Side-chain substitutions in a nanobody against an ABM domain-containing protein

The target was an ABM domain-containing protein, possibly a single domain of it. Its site combined a helical surface, neighbouring strands and a loop near the amino terminus. All structures and binding outcomes described here were predicted by computer, and none was measured.

Target sequence: MSQSLESKTGTDGPVTVIKRYTVPADEADYFVEVYQENARIMSTQPGFLRSRLHRPLADAPEVRFVHIAEWTSGTALDKATGNPEWHASLQRMFDDPGLHITSEPASYRVVVELRPS

Starting nanobody: QVQLQESGGGLVQPGGSLRLSCAASGFTFSDNNMGWVRQAPGEGREWVSAIDKDGGTTYYADSVKGRFTIARDNVKNTLYLLMDSLKSDDTAVYYCARILGSINNGPFGDFLWGQGTQVTVSS

Modelled complex:
Amino acid sequence: MSQSLESKTGTDGPVTVIKRYTVPADEADYFVEVYQENARIMSTQPGFLRSRLHRPLADAPEVRFVHIAEWTSGTALDKATGNPEWHASLQRMFDDPGLHITSEPASYRVVVELRPS
Amino acid sequence: QVQLQESGGGLVQPGGSLRLSCAASGFTFSDNNMGWVRQAPGEGREWVSAIDKDGGTTYYADSVKGRFTIARDNVKNTLYLLMDSLKSDDTAVYYCARILGSINNGPFGDFLWGQGTQVTVSS
């Protein structure tokens, strides 16, 4: 199976990162607090445009959050993911004994965009 | 703190072989999926190979299948990449990667990686 990091998106234009986090319901509020520090680090990086963390409207024993972030380019995203403070924050998040999370990140380019008229 | 220290890179002729090693510390190595990513000059990081925590499942990029072998030693907390039949296209910095989450996410997964080791394949 041939796989590449996001660095080969075909253009150096805007990219969208979508991450799905699965979190036990009793850890969900704590996850939001930990997520905020991780997101703050990314928000200071060149090329960061915006991110949102979405919580499902339906209750479930595992909460499936969706993080959606926008970057000016794949190059900017790649550089931000190399930041040592970001690495340390990811390690703290995934090694925290109070969190039992999984994540499924993916990167996209926008192919259709509509705005209000 | 995660510490991933790659070694074994160098200058080699086309057709040659290298063995990369990655010494891991600061996390429970045997509980984590691991992999190798590489970055050529002026390009982004490219997924090379991955191995699950038990060593039972391995993945390879199509460009390296049949030439590269990933292995791990959970007693020594060491990840390896044996590279055979090297080509000029394999020239890159190679990073040992701790995979956060599913090995099946491939290039879209979250990784922590080390400082890298340079591999240069030149005639």
């Amino acid at each position: 199976m041939s796989q590449s990091l996001e660095s080969k998106t075909g253009t150096d234009g805007p990219v969208t990162v979508i991450k799905r986090y699965t979190v036990p319901a009793d850890e969900a509020d704590y996850f939001v607090e930990v997520y905020q520090e991780n997101a703050r680090i990314m928000s200071t990086q060149p090329g960061f445009l915006r991110s949102r963390l979405h919580r499902p409207l339906a209750d479930a024993p595992e909460v499936r959050f969706v993080h959606i972030a926008e970057w000016t380019s794949g190059t900017a995203l790649d550089k931000a993911t190399g930041n040592p403070e970001w690495h340390a924050s990811l390690q703290r998040m995934f090694d925290d004994p109070g969190l039992h999370i999984t994540s499924e990140p993916a990167s996209y380019r926008v192919v259709v965009e509509l705005r209000p008229s | 703190q995660v510490q991933l220290q790659e070694s074994g890179g160098g200058l080699v002729q086309p057709g040659g072989s290298l063995r990369l090693s990655c010494a891991a510390s600061g996390f429970t190595f045997s509980d984590n999926n691991m992999g190798w990513v590489r970055q050529a000059p002026g390009e982004g990081r490219e997924w090379v190979s991955a191995i699950d925590k038990d060593g039972g499942t391995t993945y390879y990029a199509d460009s390296v299948k049949g030439r590269f072998t990933i292995a791990r030693d959970n007693v020594k907390n060491t990840l390896y990449l044996l590279m055979d039949s090297l080509k000029s296209d394999d020239t890159a910095v190679y990073y040992c990667a701790r995979i956060l989450g599913s090995i099946n996410n491939g290039p879209f997964g979250d990784f922590l990686w080390g400082q890298g080791t340079q591999v240069t394949v030149s005639s």

On the target, the helical part of the site ran from Asp78 to Asp95, the strands supplied Lys19, Tyr21 and Ser103 to Ser107, and the loop supplied Leu5, Glu6 and Lys8. The nanobody met this surface with its framework and its third complementarity-determining loop, CDR3. Each variant was made from the best design so far and compared with it.

Given Phe108Ile and Gly109Lys in CDR3, predicted binding dropped. Both original residues had grazed target Pro105, and Phe108 also lay near target Ser107. The variant could not be placed reliably on the target, so neither the lost ring nor the added lysine could be singled out. The starting design was kept.

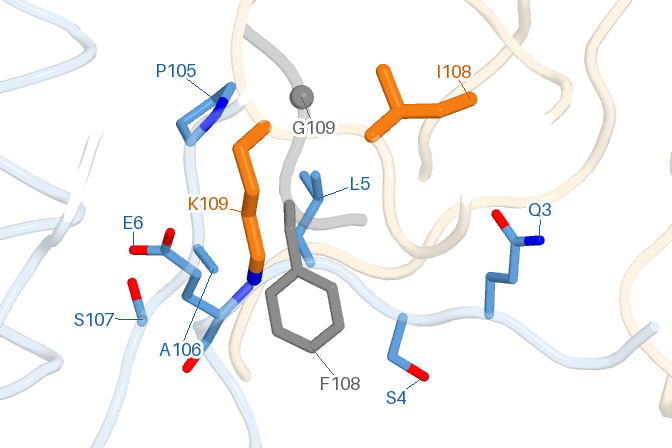
Phe108Ile and Gly109Lys are overlaid on the earlier pose near target Leu5, Pro105 and Ser107, with old side chains gray, new ones orange and target residues blue. Each close-up shows one of several predicted models, with close polar atoms joined by dashes; the text follows the consensus of the predictions, so the two can differ.

According to the prediction, the variant with Gly106Ala and Phe111Tyr in CDR3 bound better than the starting design. Position 106 had no lasting contact before or after. Phe111 had rested against target Leu5, whereas Tyr111 only brushed target His87 and Leu90. Elsewhere, binder Tyr60 and Pro107 gained contact with target Ser2 and Glu6, respectively, and binder Lys65 hydrogen-bonded to target Ser4. The benefit may therefore have been indirect, and could not be assigned to either substitution. Both were carried forward.

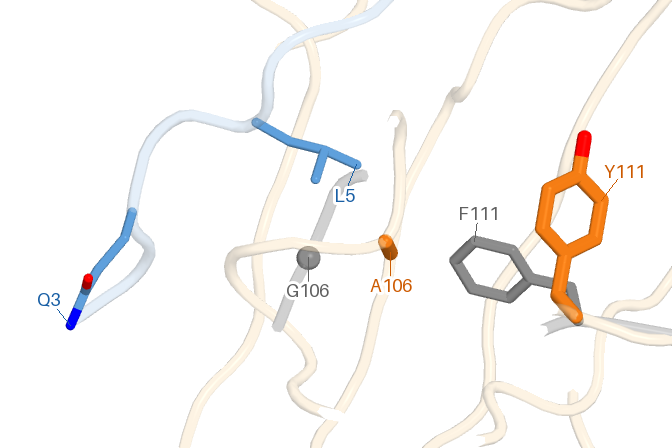
Gly106Ala and Phe111Tyr are shown with target Gln3 and Leu5.

The Leu112Tyr variant, set against the best design so far, was a far weaker predicted binder. This CDR3 leucine had nestled against His87, Leu90 and Gln91 on the target's helical surface. With tyrosine, no dependable binding geometry emerged, suggesting that a large, rigid ring fitted poorly there.

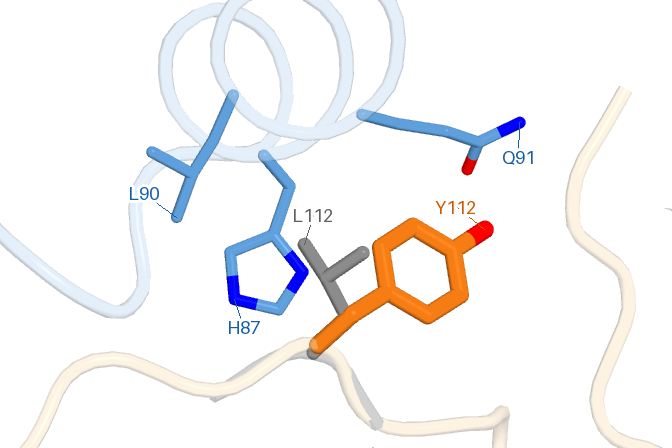
Leu112Tyr is overlaid on the earlier pose beside target His87, Leu90 and Gln91.

With Asp110Leu in CDR3, computed binding fell steeply. Asp110 had formed a salt bridge with target Lys19 and lain against target Leu90 and Pro105. Leucine has a similar branched shape but no charge, and the variant's placement was uncertain. Loss of the charge pairing was the likely cause.

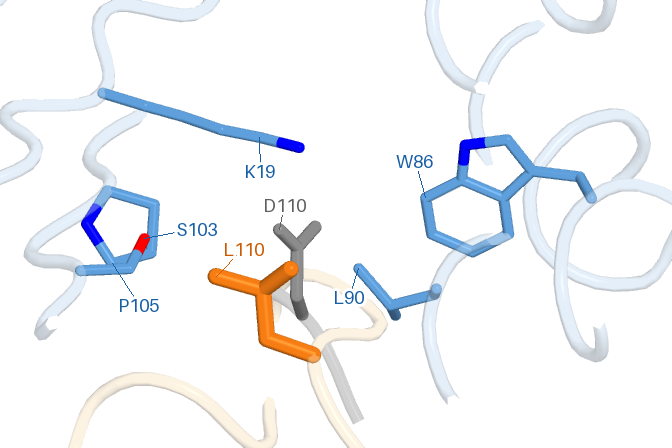
Asp110Leu is shown among target Lys19, Trp86, Leu90 and Pro105.

The variant combining Asn105Gly and Leu112Tyr was predicted to bind much worse than the best design so far. Asn105 in CDR3 had only skimmed target Pro105, while Leu112 had been seated on the helical surface. No trustworthy complex was obtained. Since Leu112Tyr had already done comparable harm alone, the result said little about glycine except that it provided no rescue.

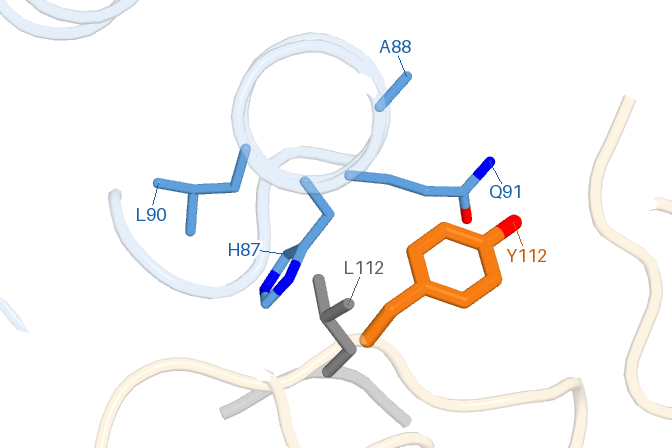
The Leu112Tyr substitution of this pair is shown with target His87, Leu90 and Gln91.

Compared with the best design so far, the Leu100Phe variant was a stronger binder in the model. This CDR3 position stayed against target Leu90 and Phe94, although its backbone hydrogen bond to target Ser103 disappeared. Binder Val2 gained contact with target Gln91, and binder Asp110 with target Trp86. Meanwhile binder Gln3 let go of target Gln91 and Asp95, and binder Arg45 lost its hydrogen bond to the backbone of target Asp78. The larger aromatic side chain plausibly covered the hydrophobic patch more fully, and it was carried forward.

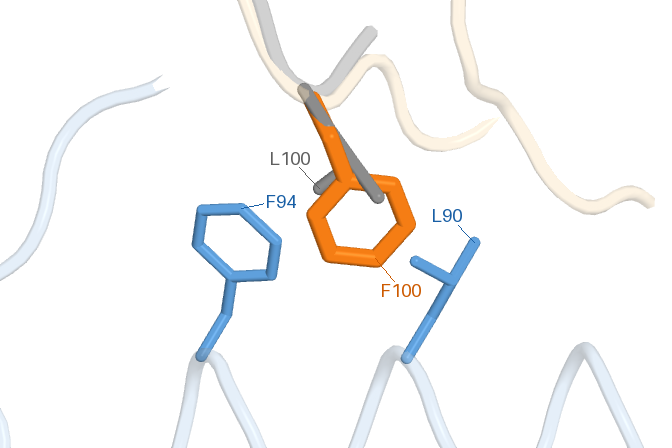
Leu100Phe is shown beside target Leu90 and Phe94.

Given Leu112Asp, expected binding dropped sharply. The leucine now lay against target His87 and Gln91, and its replacement left the binder without a reliable position. Aspartate is costly to remove from water, so it probably suited this close packing poorly.

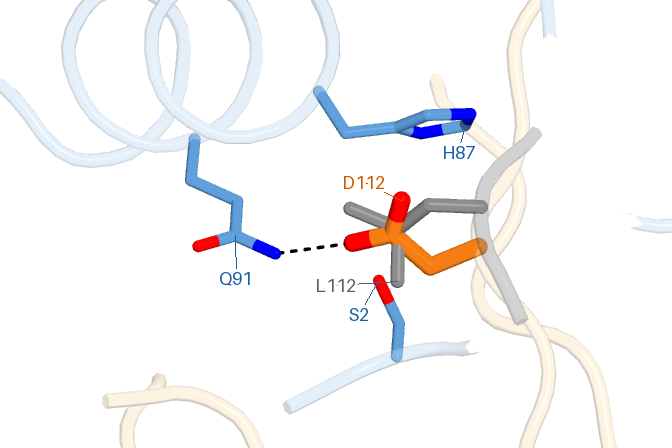
Leu112Asp is shown with target Ser2, His87 and Gln91.

According to the prediction, the Arg98Ser variant bound worse than the best design so far. Arg98, at the start of CDR3, had made a salt bridge with target Asp95. The variant sat differently on the target, with serine hydrogen-bonded to target His87. That bond apparently did not make up for the lost charge pair.

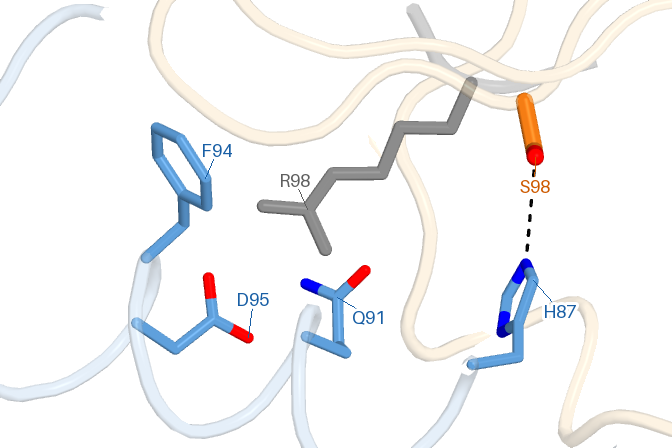
Arg98Ser is shown with target His87, Gln91, Phe94 and Asp95.

The Phe27Glu variant was a weaker predicted binder than the best design so far. Phe27, in CDR1, had been in marginal contact with target Asp95. Glutamate found no stable partner, the binder shifted, and its Val2 came away from target Gln91. Repulsion from Asp95 was one possible cause, and loss of a ring that supported CDR1 was another.

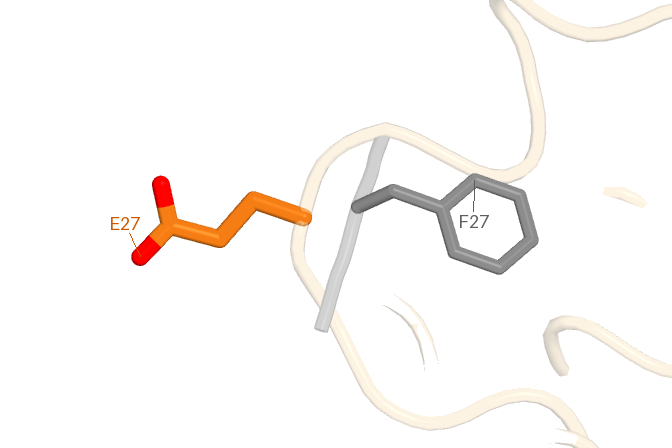
Phe27Glu is shown with the old binder overlaid on the new pose and no target residue close enough to draw.

With Arg98Tyr, modelled binding declined greatly. The salt bridge to target Asp95 vanished, and tyrosine made no lasting contact. As the binder moved, its Gln1, Trp47 and Thr58 reached target Asp95, Leu5 and Met1, respectively, while its Val2 left target Gln91 and its Leu112 left target His87. Together with the serine result, this suggested that the position needed arginine's positive charge and reach.

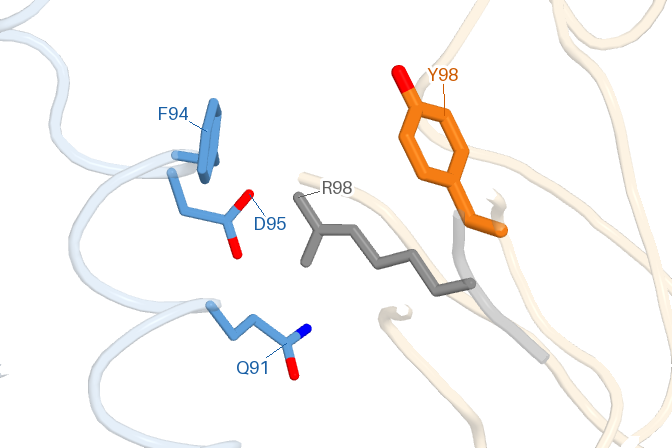
Arg98Tyr is shown near target Gln91, Phe94 and Asp95.

The Asp110Tyr variant was computed to bind far worse than the best design so far. Aspartate had paired with target Lys19 while touching target Trp86 and Pro105, and tyrosine yielded no convincing arrangement. Neither an aliphatic nor an aromatic replacement had served, which again pointed to the negative charge.

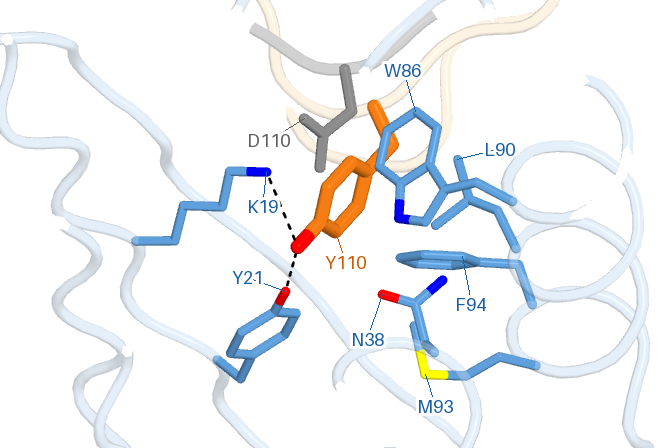
Asp110Tyr is shown among target Lys19, Tyr21, Trp86, Leu90 and Phe94.

Set against the best design so far, the variant with Phe100Leu and Tyr111Ser was a much weaker predicted binder. Leu100 kept target Phe94 but lost target Leu90. Ser111 brushed target His87, as tyrosine had, and also target Leu90. Binder Trp47 and Tyr59 settled on target Leu5, and binder Asp110 exchanged target Pro105 for Leu90. Undoing Leu100Phe probably contributed, but the cost of removing the ring at 111 could not be separated from it.

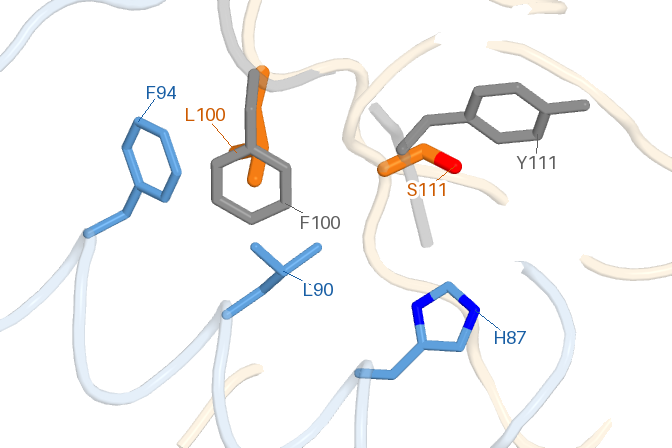
Phe100Leu and Tyr111Ser are shown with target His87, Leu90 and Phe94.

Given Leu112Tyr, now in a binder carrying Phe100, predicted binding dropped heavily. This time the complex could be examined, and tyrosine kept target His87 but lost target Gln91. Binder Tyr111 gained a backbone hydrogen bond to target His87, and binder Asp110 traded target Pro105 for Leu90. The ring seemed unable to reproduce leucine's fit between side chains one helical turn apart.

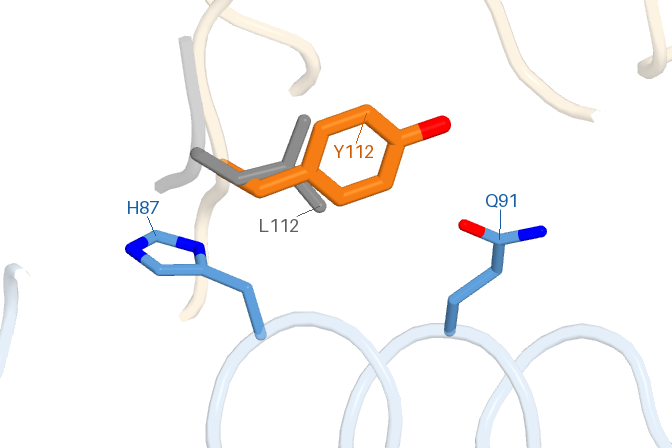
Leu112Tyr is shown beside target His87 and Gln91.

According to the prediction, the Leu112Trp variant bound far worse than the best design so far. Tryptophan lost target Gln91 and scarcely reached target His87. The binder shifted, bringing its Phe100 onto target Gln91 and taking its Asp110 off target Trp86. A larger hydrophobic side chain was thus no substitute for leucine, implying that shape mattered too.

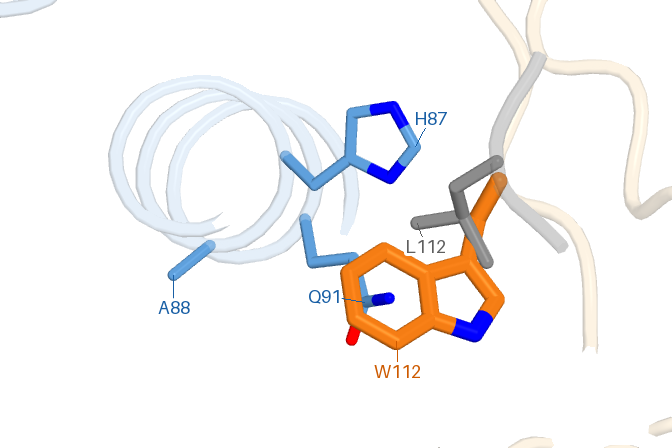
Leu112Trp is shown with target His87, Ala88 and Gln91.

The Phe27Tyr variant, set against the best design so far, was a roughly equivalent binder in the model. Either ring just grazed target Asp95, and the hydroxyl added no evident interaction. The position appeared to tolerate an aromatic exchange, and Phe27 was kept.

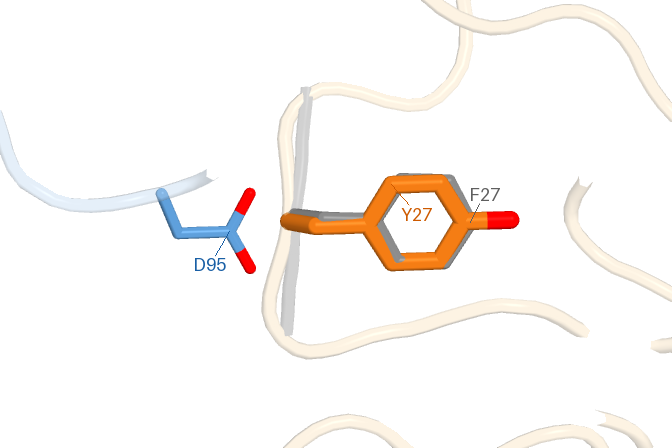
Phe27Tyr is shown near target Asp95.

With Gly101Ser in CDR3, predicted binding rose. Glycine had hardly contacted target Ser103, whereas serine rested against target Pro105. Binder Asn105 also closed onto that proline, and binder Arg45 regained its hydrogen bond to the backbone of target Asp78. Binder Asp110 moved its packing from target Trp86 and Pro105 to Leu90. A small side chain may have filled space beside the strand and steadied the loop. The substitution was retained.

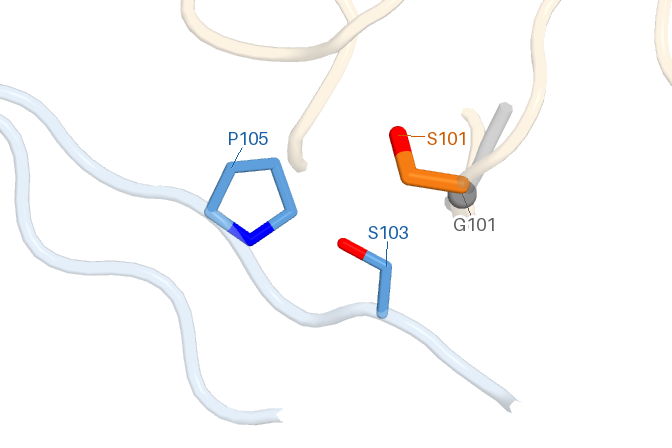
Gly101Ser is shown with target Ser103 and Pro105.

The best design overall carried Leu100Phe, Gly101Ser, Gly106Ala and Phe111Tyr. It was predicted to bind far better than the start, although its interface was modelled with only moderate confidence.

Final nanobody: QVQLQESGGGLVQPGGSLRLSCAASGFTFSDNNMGWVRQAPGEGREWVSAIDKDGGTTYYADSVKGRFTIARDNVKNTLYLLMDSLKSDDTAVYYCARIFSSINNAPFGDYLWGQGTQVTVSS

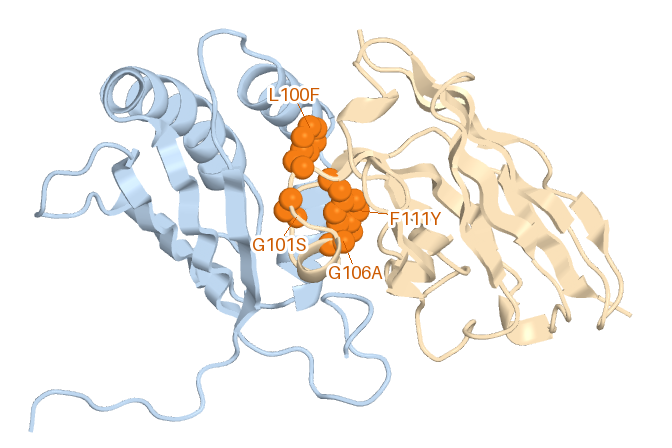
The whole final complex is shown with the target pale blue, the binder pale orange and the side chains that differ from the start as orange spheres.

Against this target, the predictions favored a CDR3 that combined salt bridges with well-fitted hydrophobic side chains. On the binder, that meant positive Arg98 facing target Asp95, negative Asp110 facing target Lys19, aromatic Phe100 on target Leu90 and Phe94, and aliphatic Leu112 against target His87 and Gln91. Serine was preferred to glycine at binder position 101, beside target Pro105, while Ala106 and Tyr111 were supported only as a pair. Framework Val2, Arg45 and Trp113 also engaged the target's helical surface, but were never varied. The predictions argued against neutral replacements at binder positions 98 and 110, a bulky ring or an acid at 112, an acid at 27, and the pairings of Phe108Ile with Gly109Lys and Phe100Leu with Tyr111Ser.